# Covering a greasy patch on ribosomal protein uL22c

How do you cover an oily patch of protein when its rim is polar and charged? A binder has to keep water off the middle while leaving the edges hydrated or paired. That is the problem posed by this site on the large ribosomal subunit protein uL22c from Nitzschia. The structures and binding effects described here are all computed, and none is an experimental finding.

The target sequence: MMTQQYYKAIIKYVKMSPLKIRRVINQIRGCSYENALMIIRFLPYRATKPIWKLINSAVANAVYQKKLDKKKLFITQIFVNEGPKLKKLRFRAKGKTNKVLKPTSHITIALKEQI

The starting design, an 80-residue minibinder: NDDEATEEDEKEAKKVISQLIELLEIYKERMRERGDDEEDIEQVQGIIEVLEELKGMKLSRRMIQILKTVLTIMKILLED

Structure prediction before any mutation:
């Protein structure tokens, strides 16, 4: 019995909260990579940009490194974890500044051939 | 063959596209109200322009289903 090959990839330190990213990835989980790209093409979320880059990079690497059939690839897993928070200075009138914490995220994708 | 749209599918596609454009215009106005970057607003305007071009084209059933899925997502997004 042969195990099915798949490819996993991660993009780290995306400067966006996991909540914003989950809105997009929940809509494309389980889709073919082609349908996923088409769906996010028309969504107005800023999160679509890093997800688009992740999907395209993962597909290219799956074909090149694992020799998977591009036409059969689908998103078997996609999820986001919280990354470290970044300190940023918020400028206020008269030179005053405040510290704020900005979230980051790590997005993981797994691609598999559909048979 | 199974991807070829019928006349009823084309009518539905134009209706879906029109609704999407309407919802995206509302979303764009909300972006302006909360002070989003103009670059992000222009990206949404770009989506609207692509949809307007698609309105005059013959679309596959697959594309029509994708647009219906996007419409459902946008309705949820704008539900307050």
């Amino acid at each position: 019995m042969m195990t099915q090959q798949y490819y996993k990839a991660i993009i780290k330190y995306v400067k966006m909260s996991p909540l914003k990213i989950r809105r997009v990835i929940n809509q494309i989980r389980g889709c073919s990579y082609e349908n996923a790209l088409m769906i996010i093409r028309f969504l107005p979320y800023r999160a679509t940009k890093p997800i688009w880059k992740l999907i395209n990079s993962a597909v290219a690497n799956a074909v090149y490194q694992k020799k998977l059939d591009k036409k059969k690839l689908f998103i078997t897993q996609i999820f986001v974890n919280e990354g470290p928070k970044l300190k940023k200075l918020r400028f206020r009138a008269k030179g005053k500044t405040n510290k704020v914490l900005k979230p980051t995220s790590h997005i993981t994708i797994a691609l598999k051939e559909q048979i | 063959n199974d991807d070829e749209a019928t006349e009823e599918d084309e009518k539905e596609a134009k209706k879906v596209i029109s609704q999407l454009i309407e919802l995206l215009e509302i979303y764009k106005e909300r972006m302006r109200e909360r002070g989003d970057d103009e670059e992000d607003i222009e990206q949404v305007q770009g989506i609207i322009e692509v949809l307007e071009e698609l309105k005059g084209m013959k679309l596959s059933r697959r594309m029509i289903q994708i647009l219906k899925t996007v419409l459902t997502i946008m309705k949820i997004l704008l539900e307050d």

The patch comprises the target's Met38, Ile39, Phe42, Leu43, Pro44 and Tyr45, with Arg23, Gln27, Asn35 and Arg46 around it. Three binder helices reach it. Each mutant is built on the baseline, the best design so far, and compared with it. Substituted residues always belong to the binder, and the partners they touch belong to the target.

## Along the binder's third helix

We begin with lysine in place of Thr72, which has no consistent partner. Applied to this binder, the substitution is predicted to benefit binding, and it joins the baseline. The lysine finds no regular partner either, so contacts do not explain the gain.

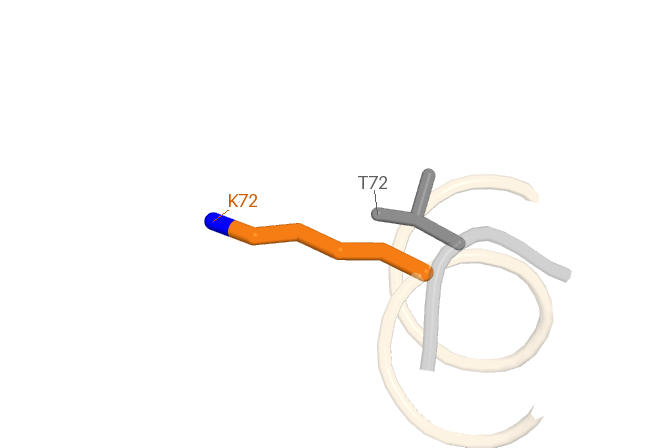
Lysine in place of Thr72, with no target residue near enough to draw; close-ups show the old side chain in gray, the new in orange and target residues in blue. Each close-up shows one of several predicted models, with close polar atoms joined by dashes; only those that persist from model to model count as bonds in the text.

Next is lysine in place of Met74, which lies against Leu43, Pro44 and Tyr45. Placed in the baseline, it shifts predicted binding sharply for the worse. Lysine only grazes Pro44 and Tyr45, and the binder's Asp80 loses its salt bridge to the target's Arg23. A charged tip probably suits this nonpolar surface poorly.

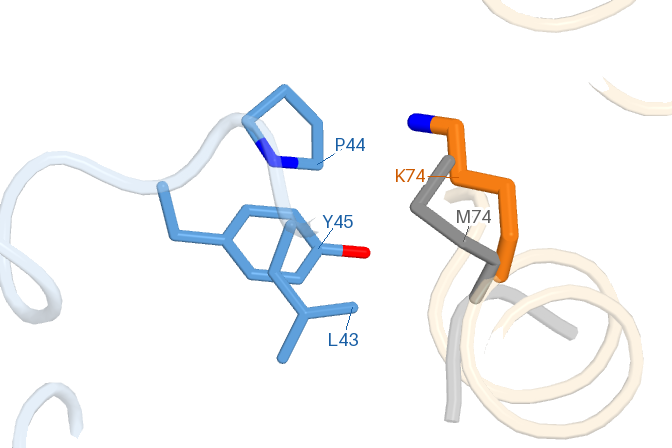
Lysine in place of Met74, with the target's Leu43, Pro44 and Tyr45.

The next mutant has glycine in place of Ile66, methionine in place of Leu67 and lysine in place of Ile73. Ile66 covers Met38 and Ile39, Leu67 meets Phe42, and Ile73 touches Gln27 and Leu43. With these included, the binder is expected to fall far short of the baseline. Methionine still reaches Phe42, but glycine hardly meets Met38, and lysine leaves Leu43 for Ile39 while hydrogen-bonding to Gln27. Lost hydrophobic cover and glycine's tendency to loosen helices could both contribute.

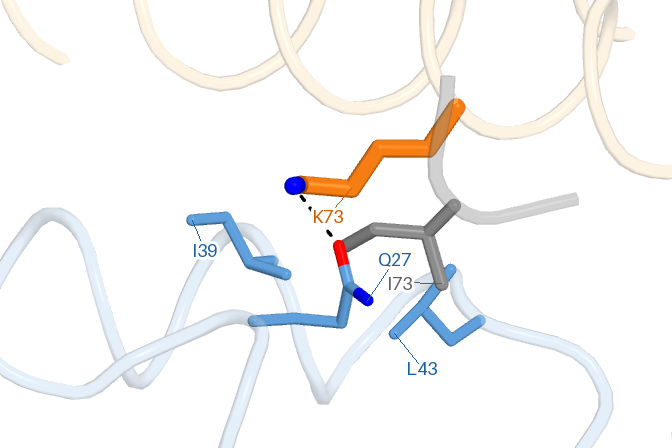
Lysine in place of Ile73, with the target's Gln27, Ile39 and Leu43.

## Around the target's Phe42 and Pro44

Now come phenylalanine in place of Leu24, which rests on Pro44, and tyrosine in place of Leu67, a Phe42 contact. After these substitutions, predicted affinity is far lower. No reliable bound arrangement emerges; perhaps one or both rings are too bulky.

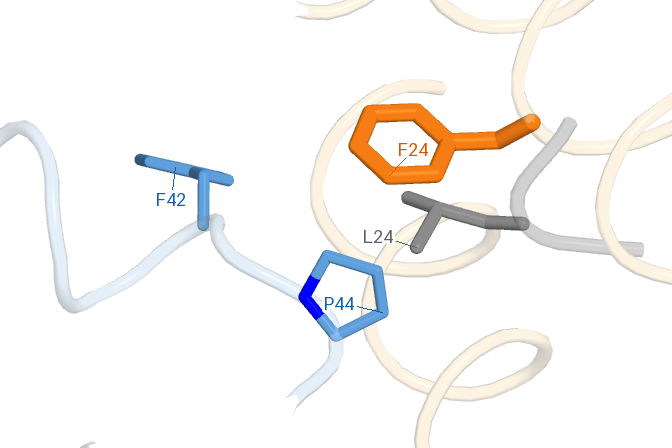
Phenylalanine in place of Leu24, with the target's Phe42 and Pro44.

Another mutant combines leucine in place of Val44, methionine in place of Arg62 and methionine in place of Leu77. Val44 touches Pro44, Arg62 bonds to Glu34 and Asn35, and Leu77 touches Tyr45. Basically, the trio pushes predicted binding downward. Positions 44 and 77 keep their partners, and Met77 adds Arg23, but Met62 merely brushes Asn35 and Met38. Losing arginine's salt bridge and hydrogen bond is a plausible cause, though it is not tested alone.

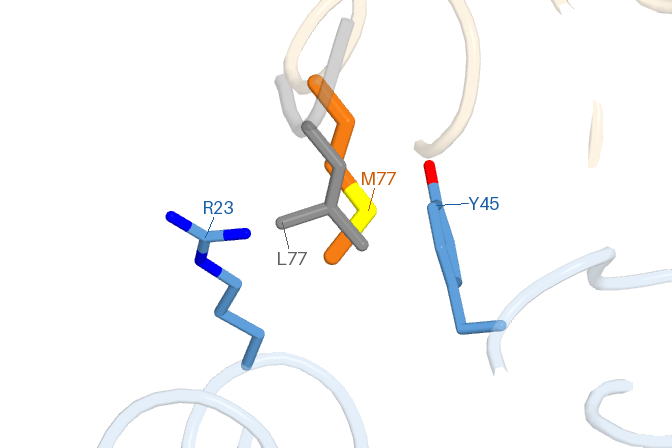
Methionine in place of Leu77, with the target's Arg23 and Tyr45.

Arginine in place of Leu67 changes a single contact with Phe42. Applied to this binder, it is predicted to be highly detrimental, and the complex has no dependable geometry. Burying a charge where leucine meets the ring is probably costly.

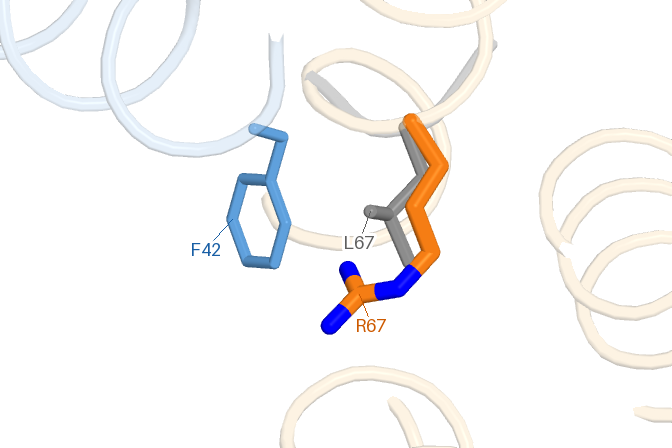
Arginine in place of Leu67, overlaid on the earlier design's pose, with the target's Phe42.

Then we have glutamate in place of Gln19, histidine in place of Leu24 and asparagine in place of Gln43. Gln19 has no lasting partner, Leu24 sits on Pro44, and Gln43 skims Lys49. Placed in the baseline, the set shifts predicted binding favorably, and all three are kept. Histidine retains Pro44 and adds a hydrogen bond to the backbone of Phe42, while contacts at the other two positions are unchanged. The bond may help, but the credit belongs to the group.

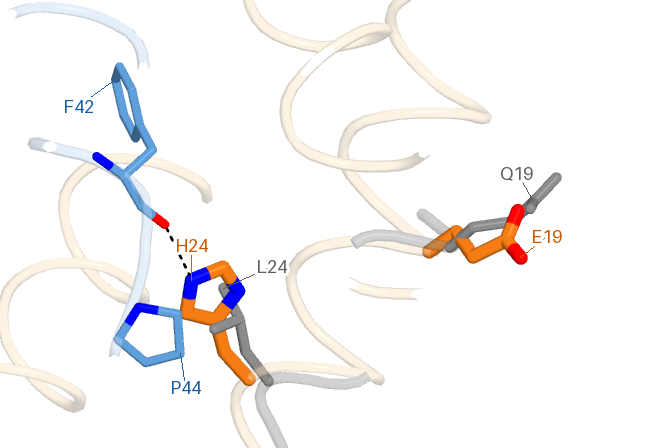
Histidine in place of Leu24 and glutamate in place of Gln19, with the target's Phe42 and Pro44.

## The target's Arg23 edge

Consider arginine in place of Ile73 with alanine in place of Leu77. Ile73 contacts Gln27 and Leu43; Leu77 contacts Tyr45 and Arg23, also bonding to the latter through its backbone. As long as the pair is included, the binder is predicted to badly underperform the baseline. Arginine bonds to Gln27's backbone but abandons Leu43, alanine scarcely reaches Tyr45, and the binder's Asp80 loses its salt bridge. One new hydrogen bond apparently cannot repay these losses.

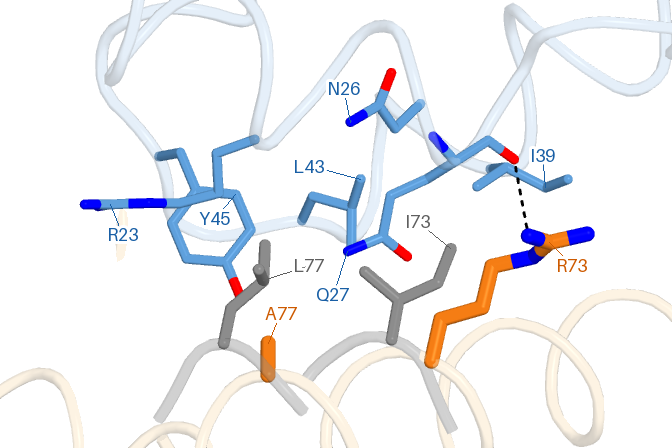
Arginine in place of Ile73 and alanine in place of Leu77, with target residues including Arg23, Gln27, Leu43 and Tyr45.

The following mutant carries lysine in place of Met57, a loop residue with no regular partner, and asparagine in place of Asp80, which pairs with Arg23. After these substitutions, predicted affinity is lower. Neither newcomer holds a contact, and the binder's Leu77 also lets go of Arg23. Removing the negative charge likely loosens this end.

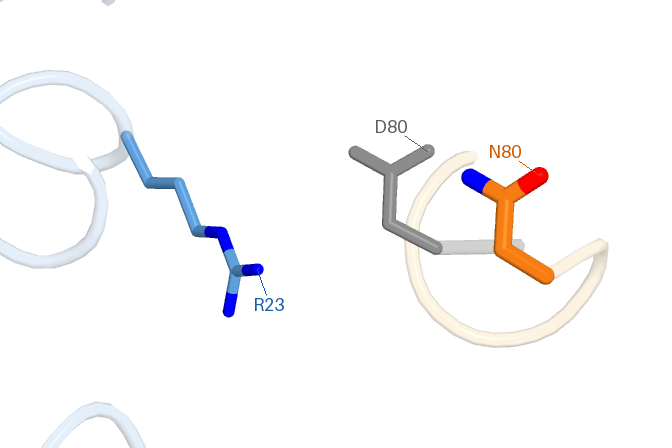
Asparagine in place of Asp80, with the target's Arg23.

## The central patch and its border

Next come glutamine in place of Leu51, which meets Phe42, and leucine in place of Met74, which meets Pro44. Basically, the pair pushes predicted binding steeply downward. Both contacts survive, although the binder's Leu77 loses its backbone bond to Arg23. A polar amide against the ring is a reasonable suspect, since it gives up water for little in return.

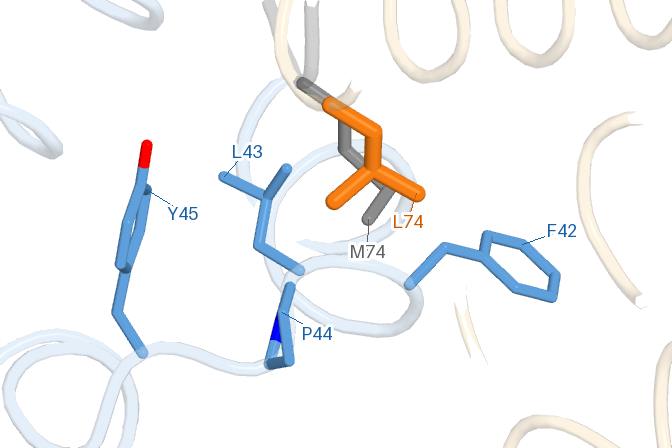
Leucine in place of Met74, with the target's Phe42, Leu43, Pro44 and Tyr45.

Alanine in place of Leu51 and glutamine in place of Leu67 alter two Phe42 contacts at once. Applied to this binder, they are predicted to hurt binding. Alanine barely reaches the ring and glutamine stays against it, so the cover becomes thinner and more polar, probably to its cost.

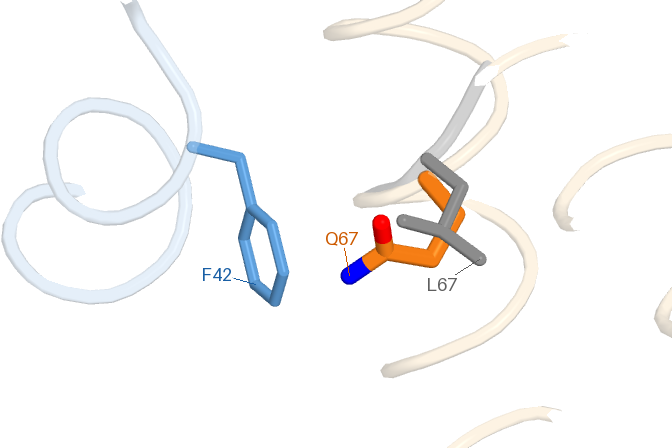
Glutamine in place of Leu67, with the target's Phe42.

Now take leucine in place of His24, lysine in place of Arg62 and leucine in place of Val70. His24 engages Phe42's backbone and Pro44, Arg62 bonds to Asn35, and Val70 covers Ile39 and Phe42. Placed in the baseline, these shift predicted binding strongly for the worse. Both hydrogen bonds disappear. Leu70 adds Leu43, but the binder's Leu67 and Thr69 lose Phe42 and Ile39 respectively, hinting that extra bulk displaces its neighbors.

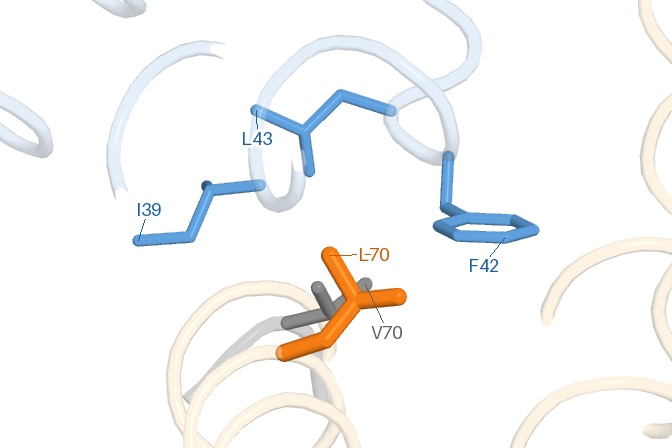
Leucine in place of Val70, with the target's Ile39, Phe42 and Leu43.

Valine in place of Ile66 trims one carbon from a side chain covering Met38 and Ile39. With it included, the binder is expected to underperform the baseline. Valine keeps both partners, so contacts offer no clear explanation, though it may fill the space less snugly.

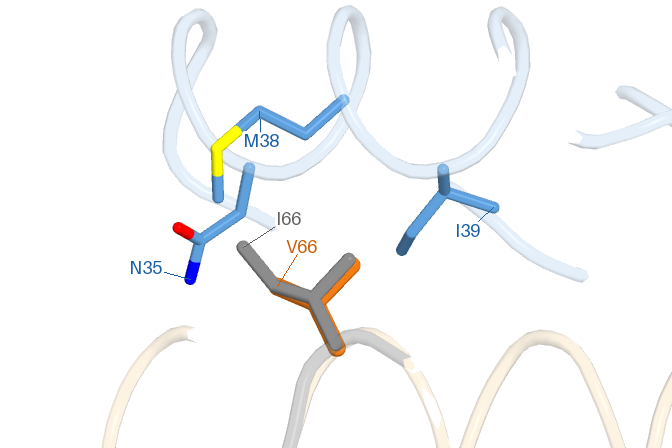
Valine in place of Ile66, with the target's Asn35, Met38 and Ile39.

Tyrosine in place of Ile73 enlarges the residue facing Gln27 and Leu43. After this substitution, predicted affinity is much lower. Tyrosine keeps both partners and hydrogen-bonds to Gln27, but contacts reshuffle elsewhere: the binder's His24, Tyr27 and Thr69 each lose one, while others form. The ring may force a poorer overall fit.

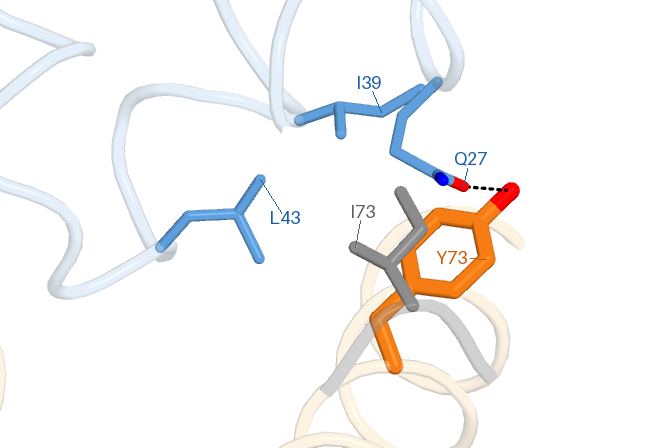
Tyrosine in place of Ile73, with the target's Gln27, Ile39 and Leu43.

Valine in place of His24 swaps out the residue that touches Pro44 and bonds to Phe42's backbone. Basically, it moves predicted binding almost nowhere, and histidine stays in the baseline. Valine holds no contact, while the binder's Ile47 picks up Pro44 and its Arg62 pairs with Glu34. Histidine's bond therefore seems dispensable, perhaps because other contacts compensate.

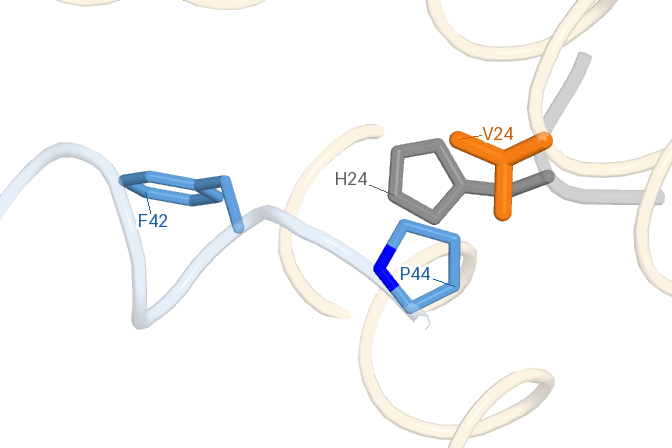
Valine in place of His24, with the target's Phe42 and Pro44.

Alanine in place of Val70 comes with leucine in place of Met74. Val70 lies on Ile39 and Phe42, and Met74 on Pro44. Applied to this binder, the pair is predicted to be beneficial, and both are kept. Alanine moves to Leu43 and leucine holds Pro44. The binder's Asn43 now bonds to Tyr45's backbone, its Ile47 reaches Leu43 and its Met63 reaches Phe42, though a few contacts lapse. A smaller residue at 70 may let the helices settle better. Leu74 also appeared beside Gln51, so its effect there may have been masked, but neither substitution is isolated.

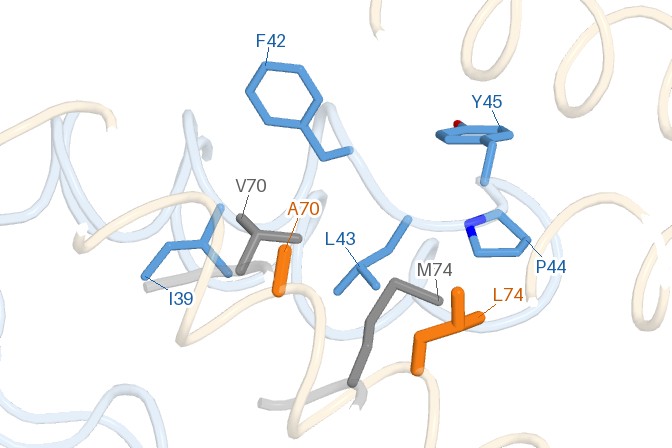
Alanine in place of Val70 and leucine in place of Met74, with the target's Ile39, Phe42, Leu43, Pro44 and Tyr45.

## What this target wants

That mutant is the best overall, with a confidently modelled interface and predicted binding far better than the start's. It carries Glu19, His24, Asn43, Ala70, Lys72 and Leu74.

The final sequence: NDDEATEEDEKEAKKVISELIELHEIYKERMRERGDDEEDIENVQGIIEVLEELKGMKLSRRMIQILKTALKILKILLED

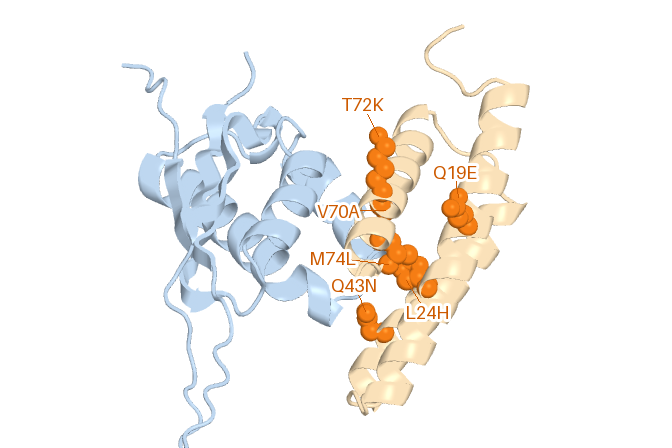
The final complex, with the target in pale blue, the binder in pale orange and side chains that differ from the start as orange spheres.

The predictions favor aliphatic cover for the target's patch: binder leucines at 51 and 67 against Phe42, isoleucine at 66 over Met38 and Ile39, and isoleucine at 73 against Gln27 and Leu43. They favor leucine or methionine at 74 on Pro44, with alanine at 70 accompanying the leucine. Position 24 accepts histidine or valine.

At the rim, the predictions lean toward binder Arg62 beside the target's Asn35, and an acidic residue near the target's Arg23, a role that passes from Asp80 to Glu79 in the final design. They disfavor positive charge at binder positions 67 and 74, polar side chains against Phe42, and longer or bulkier residues at 73, even ones that add a hydrogen bond.